# Designing a nanobody against a Klebsiella DinB family protein

The target, a DinB family protein from Klebsiella: MDKDTVVTLLKYKRWIDLATLQAIRAIDGTVYGEKRHLTIRLMNHIHVVDMIFRANLRGRPHGYTALNTPETPTVDELEKAMTACTDEYIQYVSAMTPADFHERIAFKFVDGVTAI

The starting nanobody, numbered sequentially along its chain: QVQLVQSGGGLVQAGGSLRLSCAASVRISRFIVMGWYRQAPGKQRELVADIFGGSNPDYADSGKGRFTISRDNAKNTVYLQMNRLKPEDTAVYYCHAISLGGGLTAAWGQGTQVTVSS

Modelled complex:
């Protein structure tokens, strides 16, 4: 799988994350409060996994002790955080030479993106 | 295996227009994204435009405002309409698609030469 394909998949993930968060924002919390809360918790889990994988890919610490946080962010907070995380992924991969990409990325990152 | 067959390139004078076509061997509704790339001699391949979910286009700065990507599900084809062409647009153009069917699969078209004369 080439670098252009991986960057495209990251852009697709960004688009899906935004579309999903906007659908959650539209849920009437007075009627579907438990389901709305659960979907936010699931999106936050995805974000924490993205942050851990990004840190591991870059050889950097991440600070998480679990695959979710005790706190539940707002939809607006998740949108900003998830977008920023994915934009950093895109920048990181886009800056690679094809040689660096094949050496470092092809196995670890593609599996994470395709799971979403 | 998905096959992408390109057409519509050629020689055009600066200021002219071309429409590139990319026909797929499977229903394009199965693609999560389709796009166009180009590669000029001595340069790395670069994104021109892509479209997610059939209605969410994104354009590189080099063609923004001049190029339009579109899909026709009935004809199983993605298009790149290129207007106000410049000599700098001279390159081989490649169609690209990603499908989820039977696992994640990427495909590239064979390439179409576009030459813009001054």
């Amino acid at each position: 799988m080439d670098k252009d394909t991986v960057v495209t998949l990251l852009k697709y993930k960004r688009w899906i994350d935004l579309a999903t968060l906007q659908a959650i924002r539209a849920i009437d919390g007075t009627v579907y409060g438990e389901k709305r809360h659960l979907t936010i918790r699931l999106m936050n889990h995805i974000h924490v996994v993205d942050m851990i994988f990004r840190a591991n890919l870059r050889g950097r610490p991440h600070g998480y002790t679990a695959l979710n946080t005790p706190e539940t962010p707002t939809v607006d907070e998740l949108e900003k955080a998830m977008t920023a995380c994915t934009d950093e992924y895109i920048q990181y991969v886009s800056a690679m030479t094809p040689a660096d990409f094949h050496e470092r990325i092809a196995f670890k990152f593609v599996d994470g993106v395709t799971a979403i | 295996q998905v096959q992408l067959v390109q057409s519509g390139g050629g020689l055009v004078q600066a200021g002219g227009s071309l429409r590139l076509s990319c026909a797929a061997s499977v229903r394009i509704s199965r693609f999560i994204v389709m796009g166009w790339y180009r590669q000029a001699p001595g340069k790395q391949r670069e994104l021109v435009a892509d479209i997610f979910g059939g209605s969410n286009p994104d354009y590189a700065d080099s063609g923004k405002g001049r190029f339009t990507i579109s899909r026709d599900n009935a004809k199983n084809t993605v298009y790149l309409q290129m207007n106000r062409l410049k000599p700098e647009d001279t390159a081989v153009y490649y169609c690209h698609a990603i499908s989820l069917g039977g696992g994640l699969t990427a495909a590239w078209g064979q390439g179409t030469q576009v030459t813009v004369s001054s």

Every structure and binding outcome here comes from computational prediction, and none has been measured.

## CDR1 and its neighbours

Could Ile32Thr give the nanobody a tighter hold on the target? No, the predicted hold stays similar. Ile32 in CDR1 rests against the target's Tyr12, and the smaller, polar threonine loses that contact. The binder's Val33 picks up Tyr12 instead, which may compensate. The starting design remains the running best.

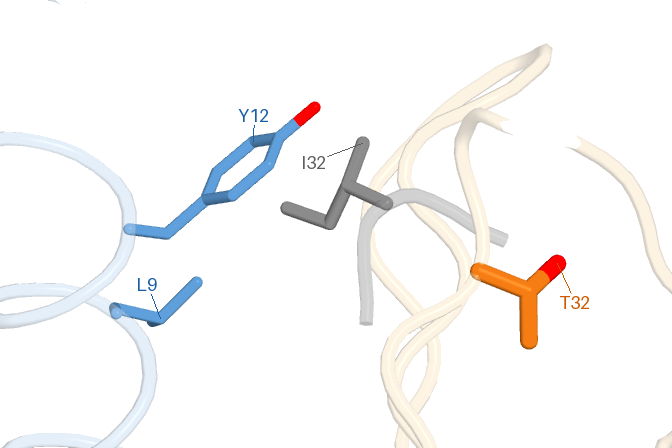
Ile32Thr near the target's Leu9 and Tyr12, with the old side chain gray, the new one orange and target residues blue. Here and below, any dashes link polar atoms that lie close in one sampled model; the description keeps to bonds found in a majority of the models.

Do Val33Ile in CDR1 and Ala106Phe in CDR3 damage the interface? Yes, predicted binding suffers. Val33 sits against the target's Thr8, and Ala106 against its Thr5. Both replacements add bulk, so crowding is plausible, but the variant has no reliable modelled placement to check. Both are dropped.

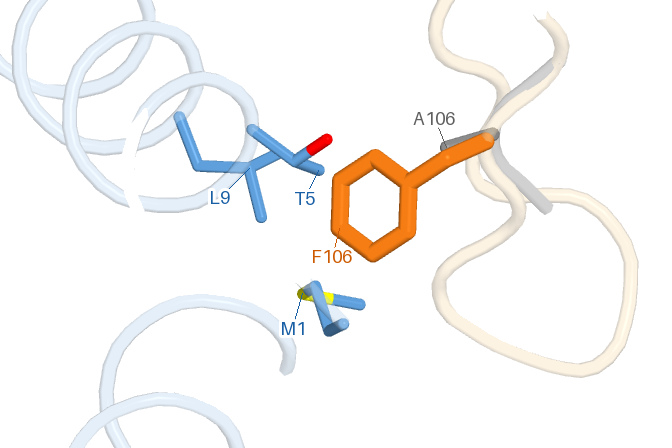
Ala106Phe, overlaid on the earlier design's pose, with the target's Met1, Thr5 and Leu9.

Is Val33Ile alone predicted to bind more strongly? No, it appears to bind more weakly, so the loss does not require Phe106. The docking is again uncertain, but isoleucine is only one carbon larger than valine, which suggests little spare room beside the target's Thr8. Val33 stays.

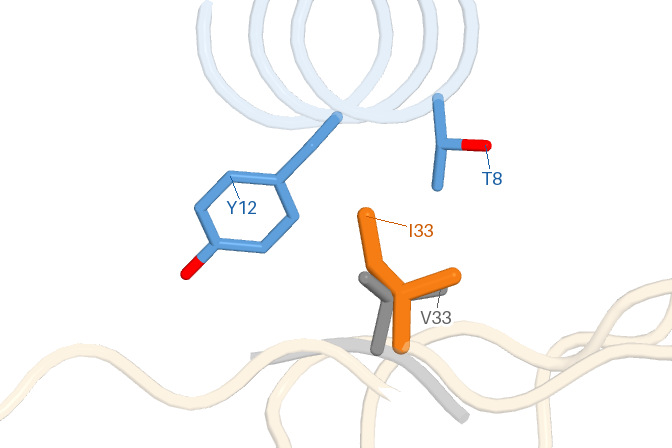
Val33Ile beside the target's Thr8 and Tyr12.

Do Asp50Tyr in CDR2 and Ile98Met in CDR3 impair binding? Yes, it is predicted to weaken. Asp50 forms a salt bridge with the target's Lys11, while Ile98 nestles against the target's Thr5, Thr8 and Leu9. Tyrosine removes the charge, and methionine trades a branched shape for a flexible one. Either could be responsible, and the variant's placement is too uncertain to interpret. Neither is kept.

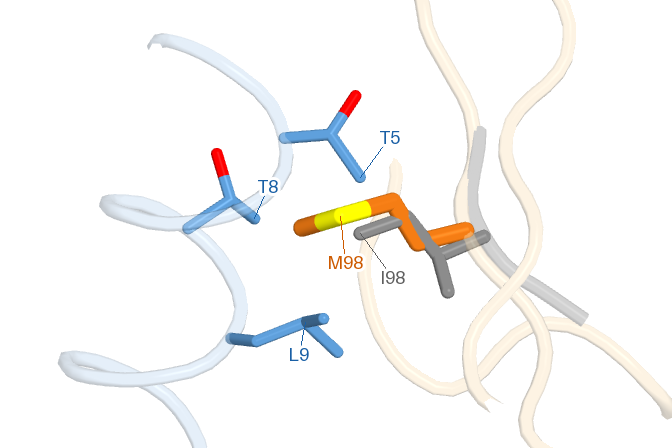
Ile98Met, overlaid on the earlier design's pose, with the target's Thr5, Thr8 and Leu9.

Compared with the running best, does Ile32Leu improve binding? No, predicted binding is on a par. Leucine meets the target's Tyr12 just as isoleucine does. Taken with the threonine result, this suggests that position 32 is forgiving. Ile32 stays.

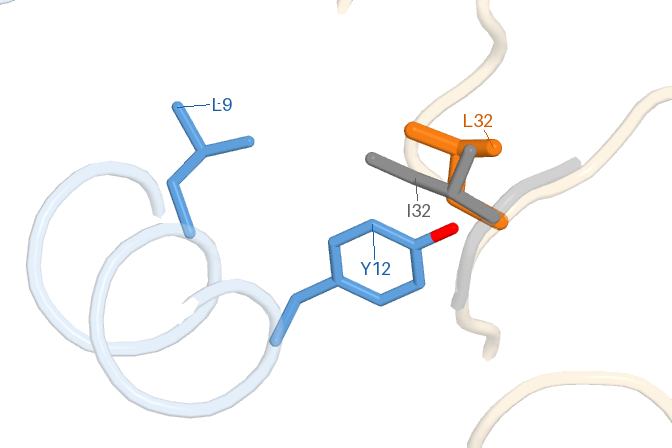
Ile32Leu with the target's Leu9 and Tyr12.

## Around the target's Thr8, Lys11 and Trp15

Could Phe52Tyr tighten the hold? No, the modelled hold is much the same. Phe52 in CDR2 lies across the target's Thr8, Lys11, Tyr12 and Trp15, and tyrosine keeps all but Thr8. The binder's Asp50 loses its salt bridge to Lys11, while its Val33 gains contact with Tyr12 and its His96 with Thr8. These shifts may cancel out, and the mutation is set aside.

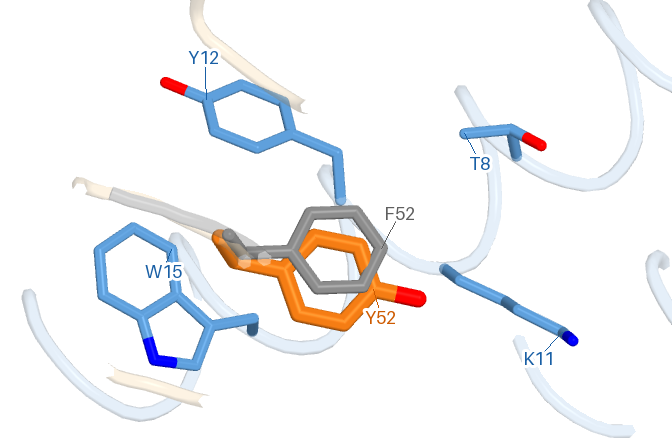
Phe52Tyr among the target's Thr8, Lys11, Tyr12 and Trp15.

Do Val33Ala in CDR1 and Ser55Thr in CDR2 harm the interface? No, they are predicted to benefit binding, and this variant becomes the running best. Alanine only grazes the target's Thr8, where valine pressed against it. Neither serine nor threonine at position 55 makes a lasting target contact. Relief of crowding at position 33 would fit the earlier loss with isoleucine, but the two mutations arrive together, so neither can take the credit.

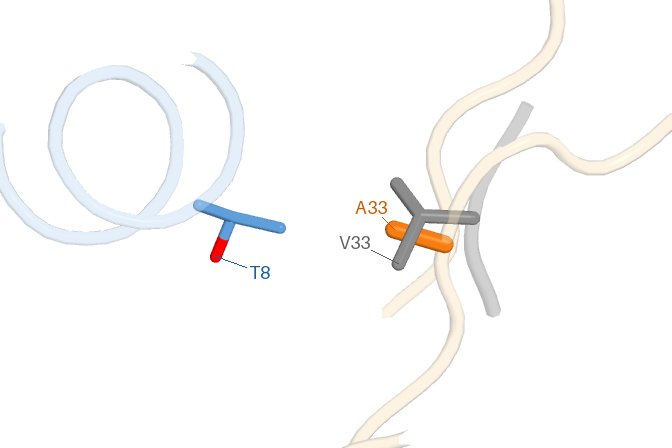
Val33Ala next to the target's Thr8.

Is the variant with Gly53Phe and Asn56Ser expected to bind more strongly? No, it appears comparable. Despite its large ring, Phe53 merely brushes the target's Trp15, as glycine did. Position 56, also in CDR2, has no settled contact before or after. The binder's Thr55 now leans on Trp15, with no evident benefit, and the running best is unchanged.

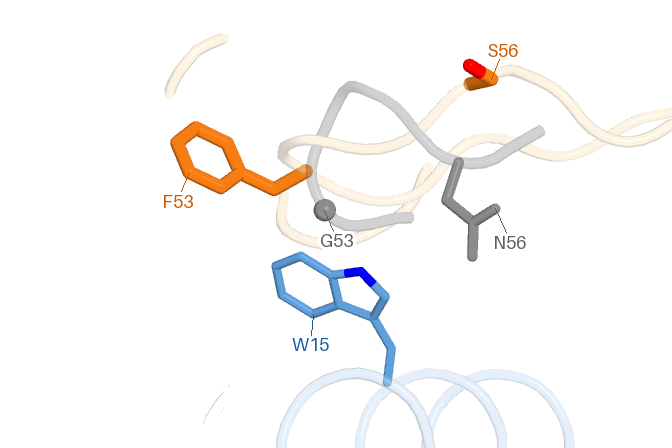
Gly53Phe and Asn56Ser near the target's Trp15.

Do Gly54Pro and Asn56Ser impair binding? No, predicted binding is left intact. Position 54 makes no regular contact with the target as either glycine or proline, but Ser56 now lies against the target's Trp15 and hydrogen bonds to it. Proline restricts the backbone and may reposition the loop. The new contact brings no clear gain, so the pair is not adopted.

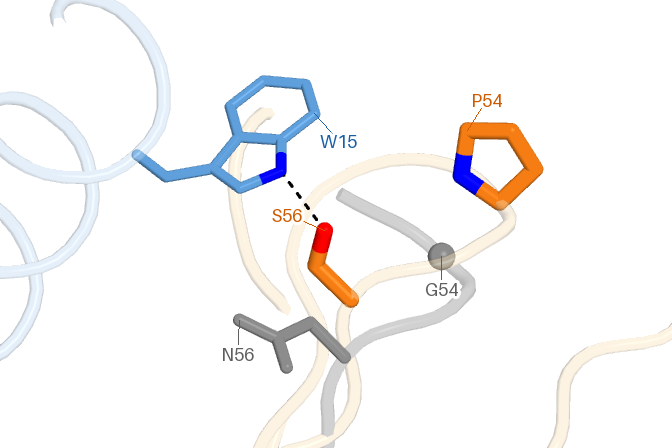
Gly54Pro and Asn56Ser near the target's Trp15.

Against the running best, does Phe52Gln improve binding? No, computed binding is about level. In this background Phe52 touches the target's Lys11, Tyr12 and Trp15, while the polar glutamine retains only Lys11. The contacts don't explain why that costs so little, but an aromatic ring seems optional here. Phe52 stays.

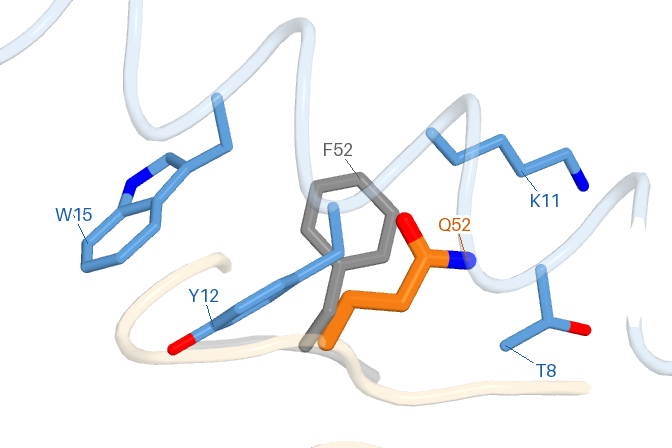
Phe52Gln with the target's Thr8, Lys11, Tyr12 and Trp15.

## CDR2 and its partners in CDR3

Could Pro57Ile give the nanobody a firmer grip? Yes, the predicted grip is firmer, and it joins Ala33 and Thr55 in the running best. Neither residue at this CDR2 position has a sustained target contact, so the effect is probably indirect. Removing proline's backbone constraint may let the loop settle differently. In later comparisons, this design has its Asn56 against the target's Trp15 and its Asp58 paired with the target's Lys11.

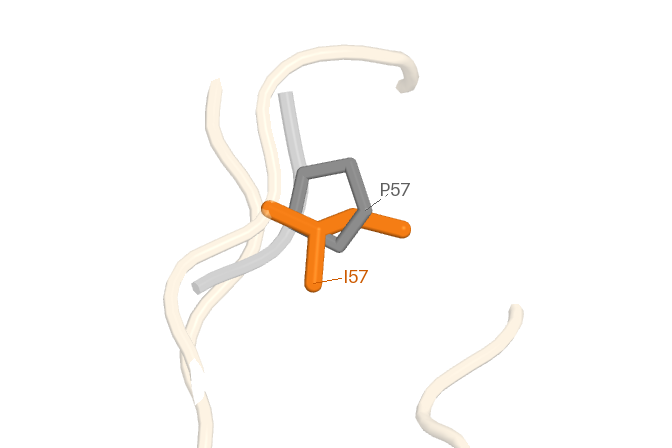
Pro57Ile, with no target residue close enough to be drawn.

Do Asp50Glu and His96Glu damage the interface? Yes, predicted binding suffers badly, and both are rejected. Asp50 pairs with the target's Lys11, and His96 in CDR3 both touches and hydrogen bonds to the target's Thr5. Glutamate lengthens the side chain at position 50, and at 96 it puts a negative charge near the target's Asp4. Poor geometry or repulsion could each contribute, but no dependable pose emerges to tell them apart.

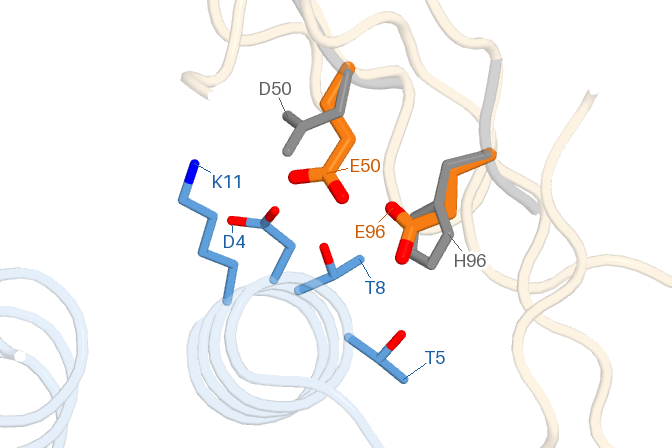
Asp50Glu and His96Glu, overlaid on the earlier design's pose, with the target's Asp4, Thr5, Thr8 and Lys11.

Is Phe52Met predicted to bind more strongly? No, it looks comparable. Methionine gives up the contact that Phe52 makes with the target's Thr8 in this design, but still covers Lys11, Tyr12 and Trp15. A flexible hydrophobic chain apparently serves about as well as the ring, and the running best stands.

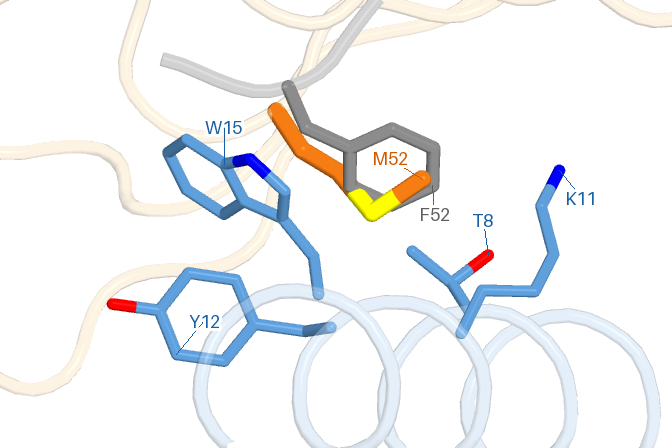
Phe52Met among the target's Thr8, Lys11, Tyr12 and Trp15.

Do Asn56Tyr and Ile98Gln impair binding? Yes, the prediction is far weaker, and neither is kept. Asn56 lies against the target's Trp15, where tyrosine would need more room. Ile98 covers the target's Leu9 and its Thr5 and Thr8, whose methyl groups suit a nonpolar partner better than glutamine's amide. Both variants that replace Ile98 fare poorly, though each carries a second mutation and neither docks convincingly.

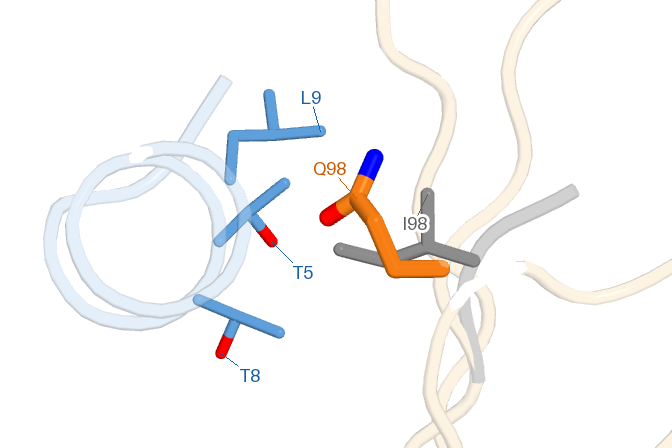
Ile98Gln, overlaid on the earlier design's pose, with the target's Thr5, Thr8 and Leu9.

Compared with the running best, do Asn56Ile and Asp58Asn improve binding? No, predicted binding declines sharply, and the pair is discarded. Ile56 still touches the target's Trp15, but the binder's Phe52 no longer does. Neutralizing Asp58 in CDR2 also removes its salt bridge to the target's Lys11. The lost charge or a rearrangement around Trp15 could be the cause, and this round cannot separate them.

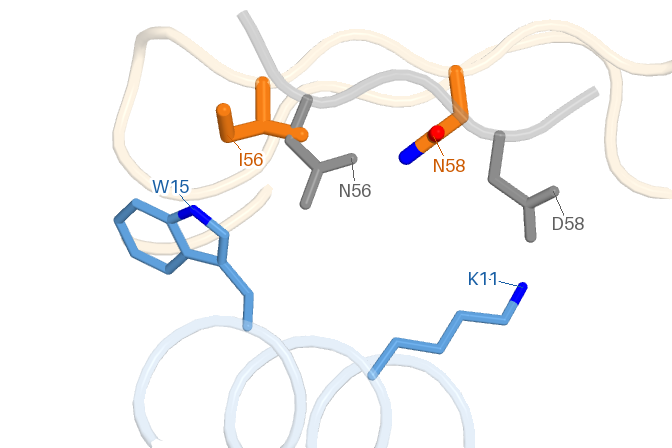
Asn56Ile and Asp58Asn with the target's Lys11 and Trp15.

Could Phe52Ile give the nanobody a tighter hold? Yes, the predicted hold is tighter, making this the new running best. Isoleucine lets go of the target's Thr8 but keeps Lys11, Tyr12 and Trp15, and the binder's Thr55 gains a hydrogen bond to Trp15. Tyrosine and methionine reach the same target residues without a gain, so isoleucine's compact, branched shape may be what counts.

Meanwhile, the binder's Leu104 loses contact with the target's Met1, and its Asp58 loses the salt bridge to Lys11. That bridge therefore seems dispensable, at least in this design.

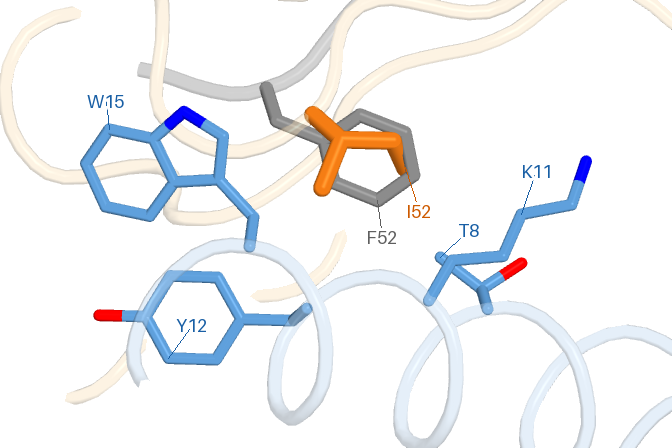
Phe52Ile among the target's Thr8, Lys11, Tyr12 and Trp15.

Does Ala106Val damage the interface? No, binding is expected to hold about steady. Valine sits against the target's Thr5 as alanine does, while the binder's Ile98 loses its own contact with Thr5. The larger side chain may simply take over that surface from its neighbour. Ala106 stays.

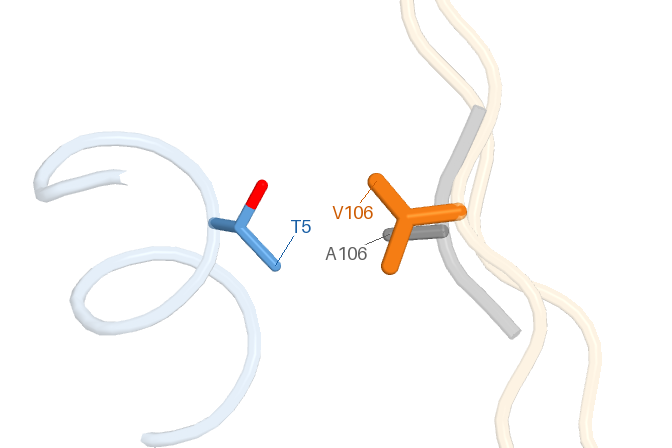
Ala106Val beside the target's Thr5.

## The interface as a whole

The best design carries Val33Ala, Phe52Ile, Ser55Thr and Pro57Ile. It is predicted to bind far better than the starting nanobody, though confidence in its modelled interface is only moderate.

Its sequence: QVQLVQSGGGLVQAGGSLRLSCAASVRISRFIAMGWYRQAPGKQRELVADIIGGTNIDYADSGKGRFTISRDNAKNTVYLQMNRLKPEDTAVYYCHAISLGGGLTAAWGQGTQVTVSS

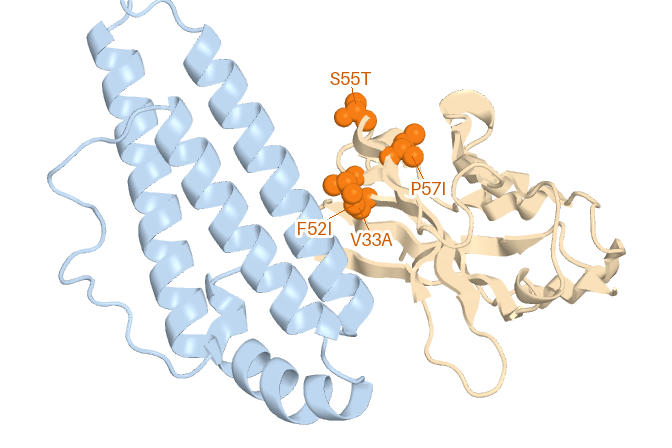
The final complex, with the target pale blue, the binder pale orange and side chains that differ from the start as orange spheres.

The predictions favor a binder that follows the target's N-terminal helix with matching chemistry. At the acidic end, the framework's Arg45 forms salt bridges with the target's Asp2 and Asp4, while the framework's Trp108 and Tyr37 hydrogen bond to Asp2 and Thr8, respectively. These binder positions are never varied, so their role rests on the modelled contacts alone.

Along the middle, the binder's His96 hydrogen bonds to the target's Thr5, and its nonpolar Ile98, Leu104 and Ala106 cover the patch formed by Thr5, Thr8 and Leu9. Farther on, the binder's Asp50 answers the charge of Lys11, and its Ile32 meets Tyr12. The favored CDR2 has branched Ile52 against Lys11, Tyr12 and Trp15, small polar residues at 55 and 56 beside Trp15, and isoleucine in place of proline at 57.

The clearest thing to avoid is extra bulk at binder position 33, where the best design has alanine. Replacing Asp50, His96 or Ile98, putting a large hydrophobic residue at 56, or neutralizing Asp58 also looks risky, though that evidence comes only from paired mutations. Overall, the predictions favor compact side chains and well-matched charges, and extra contacts alone are no guarantee of a gain.